Side-chain swaps in a nanobody against a cupin domain protein

The nanobody covers a face built mostly of β-strands, bordered by loops and a short helix, where acidic side chains lie among aromatic and aliphatic ones. This surface belongs to an (S)-ureidoglycine aminohydrolase cupin domain-containing protein from Pseudomonadota. All structures and binding effects described here are computed, and none is measured.

Target sequence: MSIANIMVYGQKLPAVEESRPDATKIIAGDPLQRTWNYYESSDGKLYSGIWEAEPGTWRINYDEAEYCIILEGQSRLTDEHGAVLELRPGSAIFIPPGFKGTWEVVTRTRKHYVIYL

Starting nanobody: QVQLVESGGGLVQAGGSLRLSCAASGRTVSLYAMGWFRQAQGKEREFVATIIIYMASTYYTNSVKGRFTISRDDATNTVYLQMNSLKPEDTAIYYCAASEKAPIGRVSVPEAYDYWGQGTQVTVSS

Backbone model:
């Protein structure tokens, strides 16, 4: 294992995958998502990469844990009780398993993520 | 062991629609993805669509974008493929597939899926 094996996000981009939330979960907009997944652990439980989304709002129900840091754009998380967390460049958050609510992309948002299943 | 059961295949004229269903049953480990592959006569199995279940992210091969929609009913653990504007080129056996892992970055790779159904025939006549 050497420095050459260390992944530098933004360099040597992996293949992009495009996606959208399940149409039955979309509340507003057409939130096209792009994912550049750099790492998958051998047991298939740990994932890390770059995610980007266009404006829209959809329901989320996380069974996984996620750390992310917002690099560009503005988004909002809203919980089942209506409480809102604003996300802006520099926002670093950990979303524990079991979070239910909505993700709103206000302006095209880019984040680095680490997801554990 | 997980059992996948497809339904909804059949014969349809070009321009028509079909809706495929895939129900997962049996003693379950957590499934993180369910999707559809298809195999036309004399061709290799190809990716159609997948949903990563808890993230509810949907993915499609280019030739079906805008015509096919994958969705999931959380209450029944059933995944659907709504196929509209069908073409003769869509004729194939459609297989349901599922994974105990979230195949992020590898959704189109058959080896990323742990369980497979027996398939359902879709025939589109011109």
């Amino acid at each position: 294992m050497s420095i050459a094996n260390i992944m530098v996000y933004g360099q040597k981009l992996p293949a992009v995958e495009e996606s959208r939330p399940d149409a039955t979960k979309i509340i507003a907009g057409d939130p096209l998502q792009r994912t550049w997944n750099y790492y998958e652990s051998s047991d298939g439980k740990l994932y890390s990469g770059i995610w980007e989304a266009e404006p829209g709002t959809w329901r989320i129900n996380y069974d996984e844990a996620e750390y992310c840091i917002i690099l560009e754009g503005q988004s909002r998380l809203t919980d089942e009780h209506g409480a809102v967390l604003e996300l802006r460049p520099g926002s670093a958050i950990f979303i524990p398993p079991g979070f239910k609510g909505t993700w709103e992309v206000v302006t095209r948002t880019r984040k680095h993520y680490v997801i554990y299943l | 062991q997980v059992q996948l059961v497809e339904s909804g295949g059949g014969l349809v004229q070009a321009g028509g629609s079909l809706r495929l269903s895939c129900a997962a049953s049996g003693r379950t480990v957590s499934l993180y993805a369910m999707g559809w592959f298809r195999q036309a006569q004399g061709k290799e199995r190809e990716f159609v669509a997948t949903i990563i279940i808890y993230m509810a992210s949907t993915y499609y091969t280019n030739s079906v974008k805008g015509r096919f929609t994958i969705s999931r009913d959380d209450a029944t653990n059933t995944v659907y493929l709504q196929m509209n504007s069908l073409k003769p080129e869509d004729t194939a056996i459609y297989y349901c597939a599922a994974s105990e892992k979230a195949p992020i970055g590898r959704v189109s790779v058959p080896e990323a899926y742990d369980y497979w159904g027996q398939g359902t025939q879709v025939t589109v006549s011109s």

Numbering is sequential along each chain and follows no antibody scheme. In the starting model, CDR2 lies along the target from Glu17 to Asp22 and reaches Asp63 and Glu64, while CDR3 meets the target's Glu17, Asn37, Glu40 and Tyr47. Each mutant carries one swap in the nanobody and is compared with the working design, the best so far.

A102Y changes a CDR3 alanine whose backbone hydrogen-bonds to the target's Tyr47. The result is a large predicted loss. No reliable binding pose emerges, so new contacts cannot be assigned, but a rigid aromatic ring may be too bulky for this site.

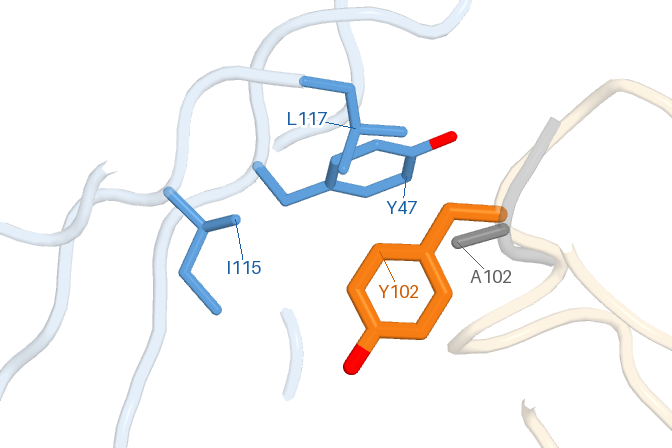
The A102Y site with target Tyr47, Ile115 and Leu117; close-ups show the old side chain in gray, the new one in orange and target residues in blue. In every panel, a dashed line is a polar contact in that particular model; the text follows the consensus of the predictions, so the two can differ.

A56P replaces a CDR2 alanine that forms a backbone-to-backbone hydrogen bond with the target's Asp22. Predicted affinity rises, and this mutant becomes the working design. Proline rests against Asp22 and Lys25 of the target, with the hydrogen bond no longer seen. Nanobody Tyr32 now bonds to target Asp63, and nanobody Tyr54 gains a backbone bond to target Asn61 and packing against Tyr62, although Met55 and Lys65 of the nanobody lose contacts. The compact proline ring probably holds CDR2 in a shape that suits this surface.

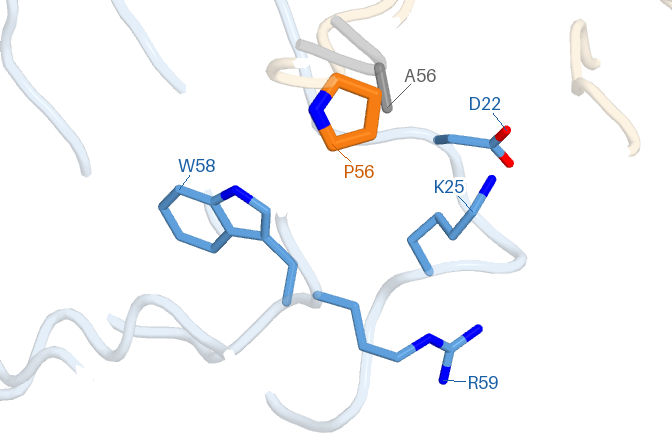
The A56P site with target Asp22, Lys25, Trp58 and Arg59.

Y54T alters the CDR2 tyrosine that bonds to the backbone of target Asn61 and lies against Tyr62 and Asp63. The ranking is essentially unchanged, and tyrosine stays. Threonine only grazes the target's Tyr62 and Glu64, and nanobody Tyr32 loses its bond to Asp63. These contacts apparently add little in this pose.

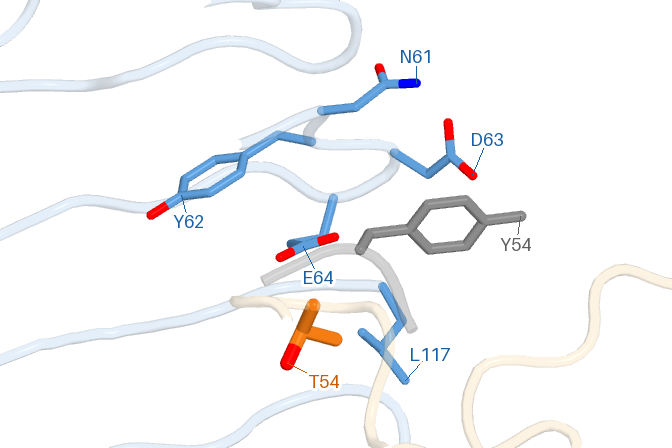
The Y54T site with target Asn61, Tyr62, Asp63, Glu64 and Leu117.

P56W exchanges the proline that rests on the target's Asp22 and Lys25. The calculation strongly disfavors it. Tryptophan touches both residues and restores the backbone bond to Asp22, and new polar contacts form elsewhere. However, the nanobody's Ile51 leaves Asp22, and its Tyr32 and Tyr54 lose their bonds to Asp63 and Asn61. A large side chain without proline's backbone restraint seems to unsettle the loop.

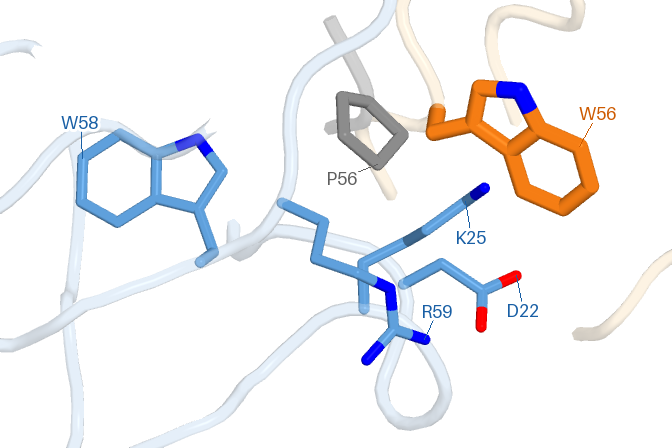
The P56W site with target Asp22, Lys25, Trp58 and Arg59.

M55F changes a CDR2 methionine in only light contact with the target's Trp58, Arg59, Ile60, Tyr62, Glu64 and Ile115. Predicted affinity holds about level, and the swap is not kept. Phenylalanine settles against Glu64 and Ile115 of the target, so the site appears to accept either hydrophobic residue without rewarding the closer packing.

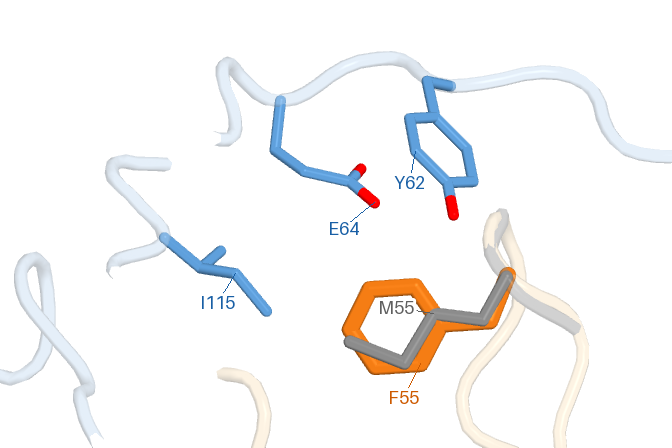
The M55F site with target Tyr62, Glu64 and Ile115.

Y54R returns to the tyrosine beside the target's Asn61, Tyr62 and Asp63. This mutant ranks lower. Arginine keeps the backbone bond to Asn61 and forms a salt bridge with Asp63, while the packing on Tyr62 and the bond from nanobody Tyr32 disappear. Threonine gives up similar contacts without penalty, so those losses do not explain the result. The cost of desolvating and ordering a long, charged side chain may outweigh the salt bridge.

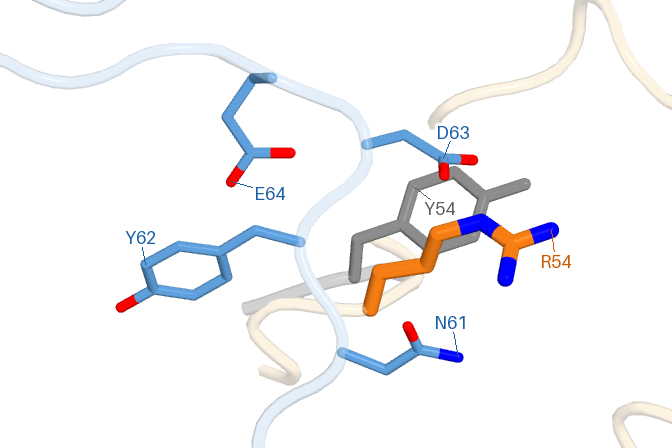
The Y54R site with target Asn61, Tyr62, Asp63 and Glu64.

G105R adds a side chain to a CDR3 glycine whose backbone hydrogen-bonds to the target's Glu17. The mutant is predicted to bind much more weakly. The model finds no dependable pose despite the opposite charge nearby, which suggests too little room for arginine.

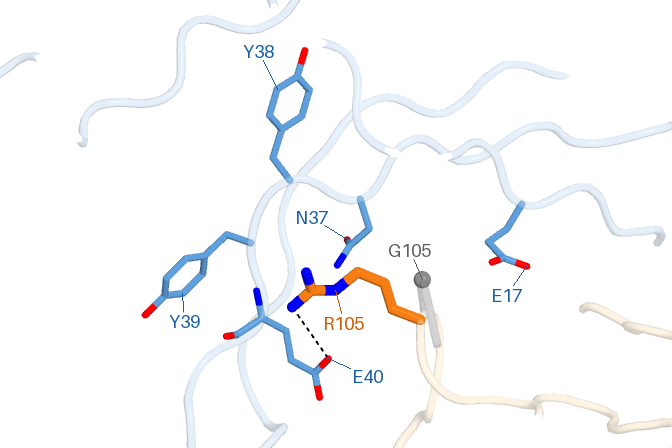
The G105R site with target Glu17, Asn37, Tyr38, Tyr39 and Glu40.

G105D places a shorter, acidic side chain on the same glycine, next to target Glu17. It too brings a large predicted loss. The pose is again uncertain. Repulsion from Glu17 may contribute, but with both charges disfavored, crowding or a need for glycine's backbone freedom is the simpler inference.

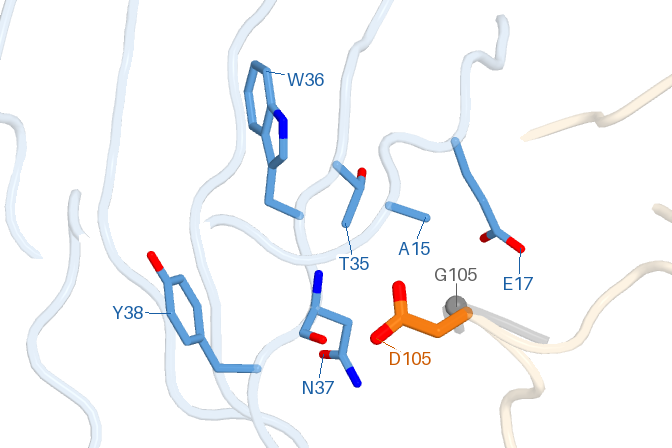
The G105D mutant overlaid on the working design's pose, with target Ala15, Glu17, Thr35, Trp36, Asn37 and Tyr38.

I104Y replaces the CDR3 isoleucine that sits against the target's Asn37 and Tyr47. It ranks far lower. No trustworthy complex is obtained, and the likely reason is that a long, flat ring cannot fit the space occupied by a branched aliphatic side chain.

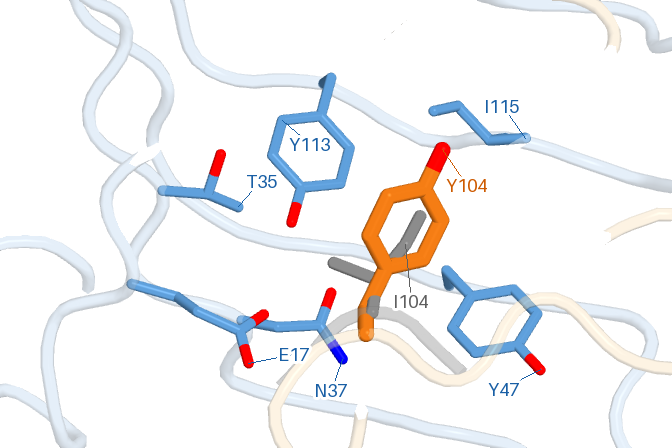
The I104Y site with target Glu17, Thr35, Asn37, Tyr47, Tyr113 and Ile115.

P56D puts a charge in place of the proline touching target Asp22 and Lys25. Predicted affinity falls sharply. Aspartate regains the backbone bond to Asp22 and forms a salt bridge with Lys25, but it also sits close to the like charge of Asp22. As with tryptophan, nanobody Tyr32 and Tyr54 lose their bonds to Asp63 and Asn61. The shared pattern suggests that proline's effect on loop shape matters more than an added polar contact.

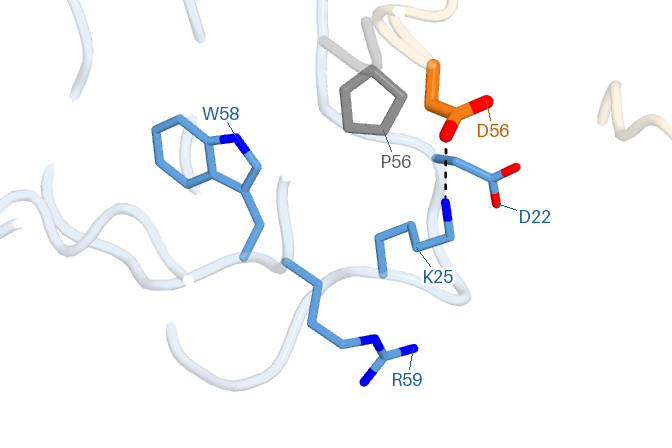
The P56D site with target Asp22, Lys25, Trp58 and Arg59.

G105S gives a small, neutral side chain to the glycine bonded to target Glu17. The calculation disfavors it, though less than the charged swaps. Serine loses that bond and merely brushes the target's Glu17 and Asn37. Nanobody Ile104 gains contact with target Thr35, but Tyr59 comes off Glu17, and Tyr32 and Tyr54 also lose contacts. Even a small side chain seems to disturb the close approach that glycine allows.

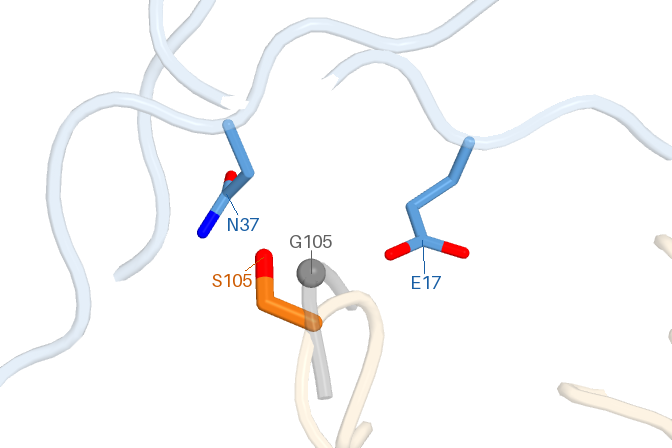
The G105S site with target Glu17 and Asn37.

S30D changes a CDR1 serine in faint contact with the target's Asp63. The mutant is predicted to bind more weakly. Aspartate makes no lasting contact, and in the nanobody framework Arg72 loses a backbone bond to target Lys25 while Lys65 regains a salt bridge with Glu18. A negative charge is plausibly unwelcome near the acidic loop.

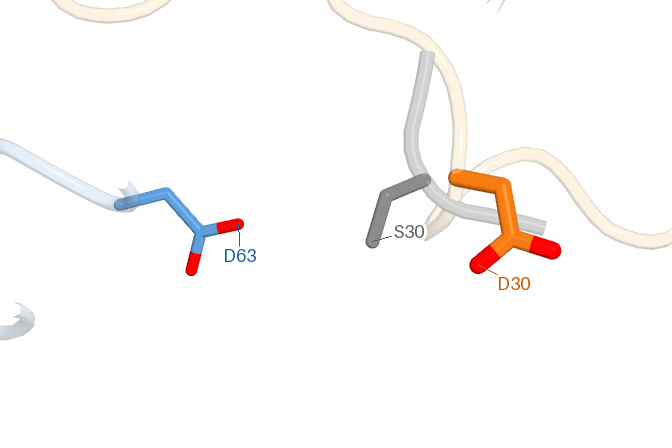
The S30D site with target Asp63.

S57L enlarges a CDR2 serine that lightly touches the target's Ser19, Arg20, Pro21 and Gln33. A large predicted loss follows. Leucine makes only glancing contact there, while nanobody Met55 moves against target Glu64 and Ile115, and nanobody Ile104 loses its packing on Tyr47. These changes do not readily explain so large a drop, though a bulky nonpolar group may fit poorly in these polar surroundings.

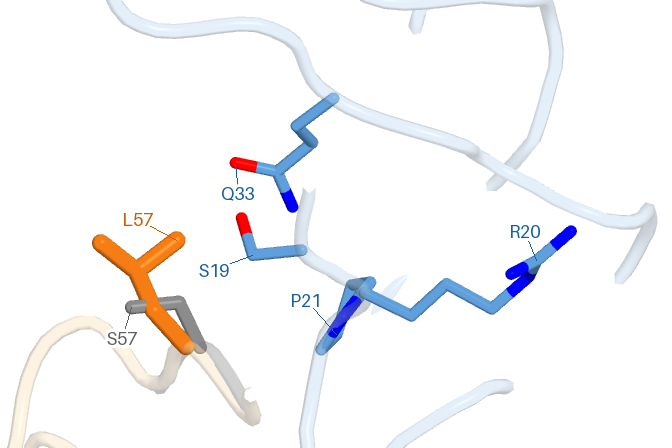
The S57L site with target Ser19, Arg20, Pro21 and Gln33.

A102L revisits the CDR3 alanine, which in the working design bonds through its backbone to target Tyr47 and lies against Tyr47 and Leu117. The swap gives a predicted gain and joins A56P in the working design. Leucine keeps the same partners, although nanobody Ile104 loses contact with Tyr47. It probably fills this hydrophobic patch better than alanine, while being smaller and more adaptable than tyrosine.

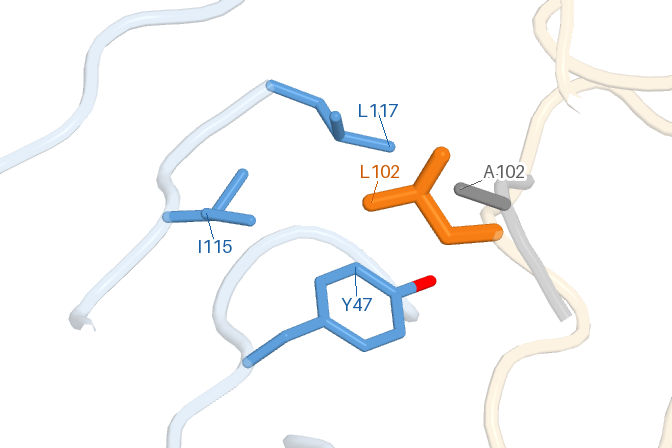
The A102L site with target Tyr47, Ile115 and Leu117.

I53T replaces a CDR2 isoleucine that has no stable contact with the target. The mutant is predicted to bind more tightly and becomes the working design. Threonine hydrogen-bonds to the target's Glu64. Nanobody Tyr54 leaves Asn61 and Asp63 to pack against Glu64 and Glu66, bonding to the latter, and nanobody Tyr32 loses its bond to Asp63. Threonine keeps isoleucine's branching but adds a hydroxyl, which likely suits this acidic region and helps reseat the loop.

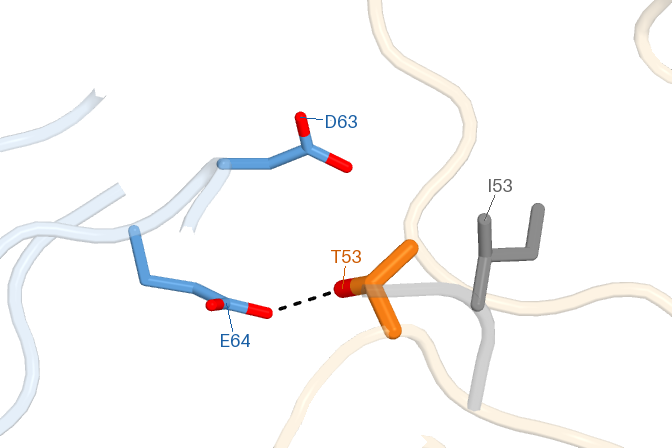
The I53T site with target Asp63 and Glu64.

The best design overall is I53T+A56P+A102L, which ranks far higher than the start and has a confidently modelled interface.

Final nanobody: QVQLVESGGGLVQAGGSLRLSCAASGRTVSLYAMGWFRQAQGKEREFVATIITYMPSTYYTNSVKGRFTISRDDATNTVYLQMNSLKPEDTAIYYCAASEKLPIGRVSVPEAYDYWGQGTQVTVSS

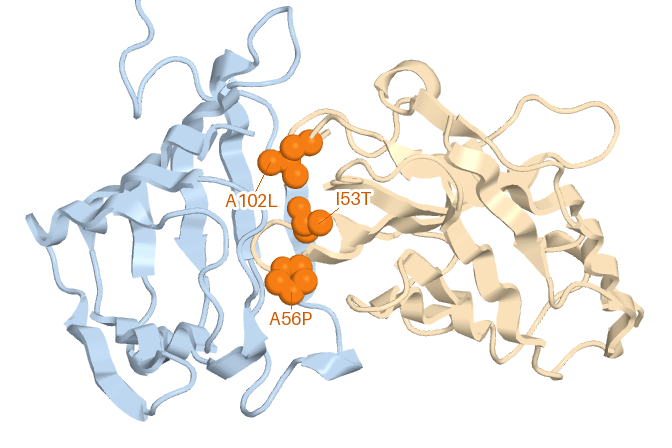
The final complex, with the target in pale blue, the nanobody in pale orange and side chains that differ from the start as orange spheres.

For this target, the predictions favor aliphatic packing and a close backbone approach in CDR3. Nanobody Leu102 covers the target's Tyr47, Ile115 and Leu117, and nanobody Ile104 lies against Thr35, Asn37, Tyr47 and Tyr113. Position 105 is best left as glycine, whose backbone joins those of Arg106 and Val107 in bonding to target Glu17.

In CDR2, the predictions favor threonine at 53 to bond with target Glu64, proline at 56 beside target Asp22 and Lys25, and serine at 57, which bonds to target Gln33 in the final model. Nanobody Thr58 and Tyr59 hold the target strand from Glu17 to Arg20 but are not varied. Positions 54 and 55 tolerate threonine and phenylalanine, respectively, though both swaps precede the loop's rearrangement with I53T.

The calculation disfavors tyrosine at 102 or 104, every side chain tried at 105, tryptophan or aspartate at 56, leucine at 57, arginine at 54 and aspartate at 30. Although the surface is acidic, no added charge improves predicted binding, even where it forms a salt bridge.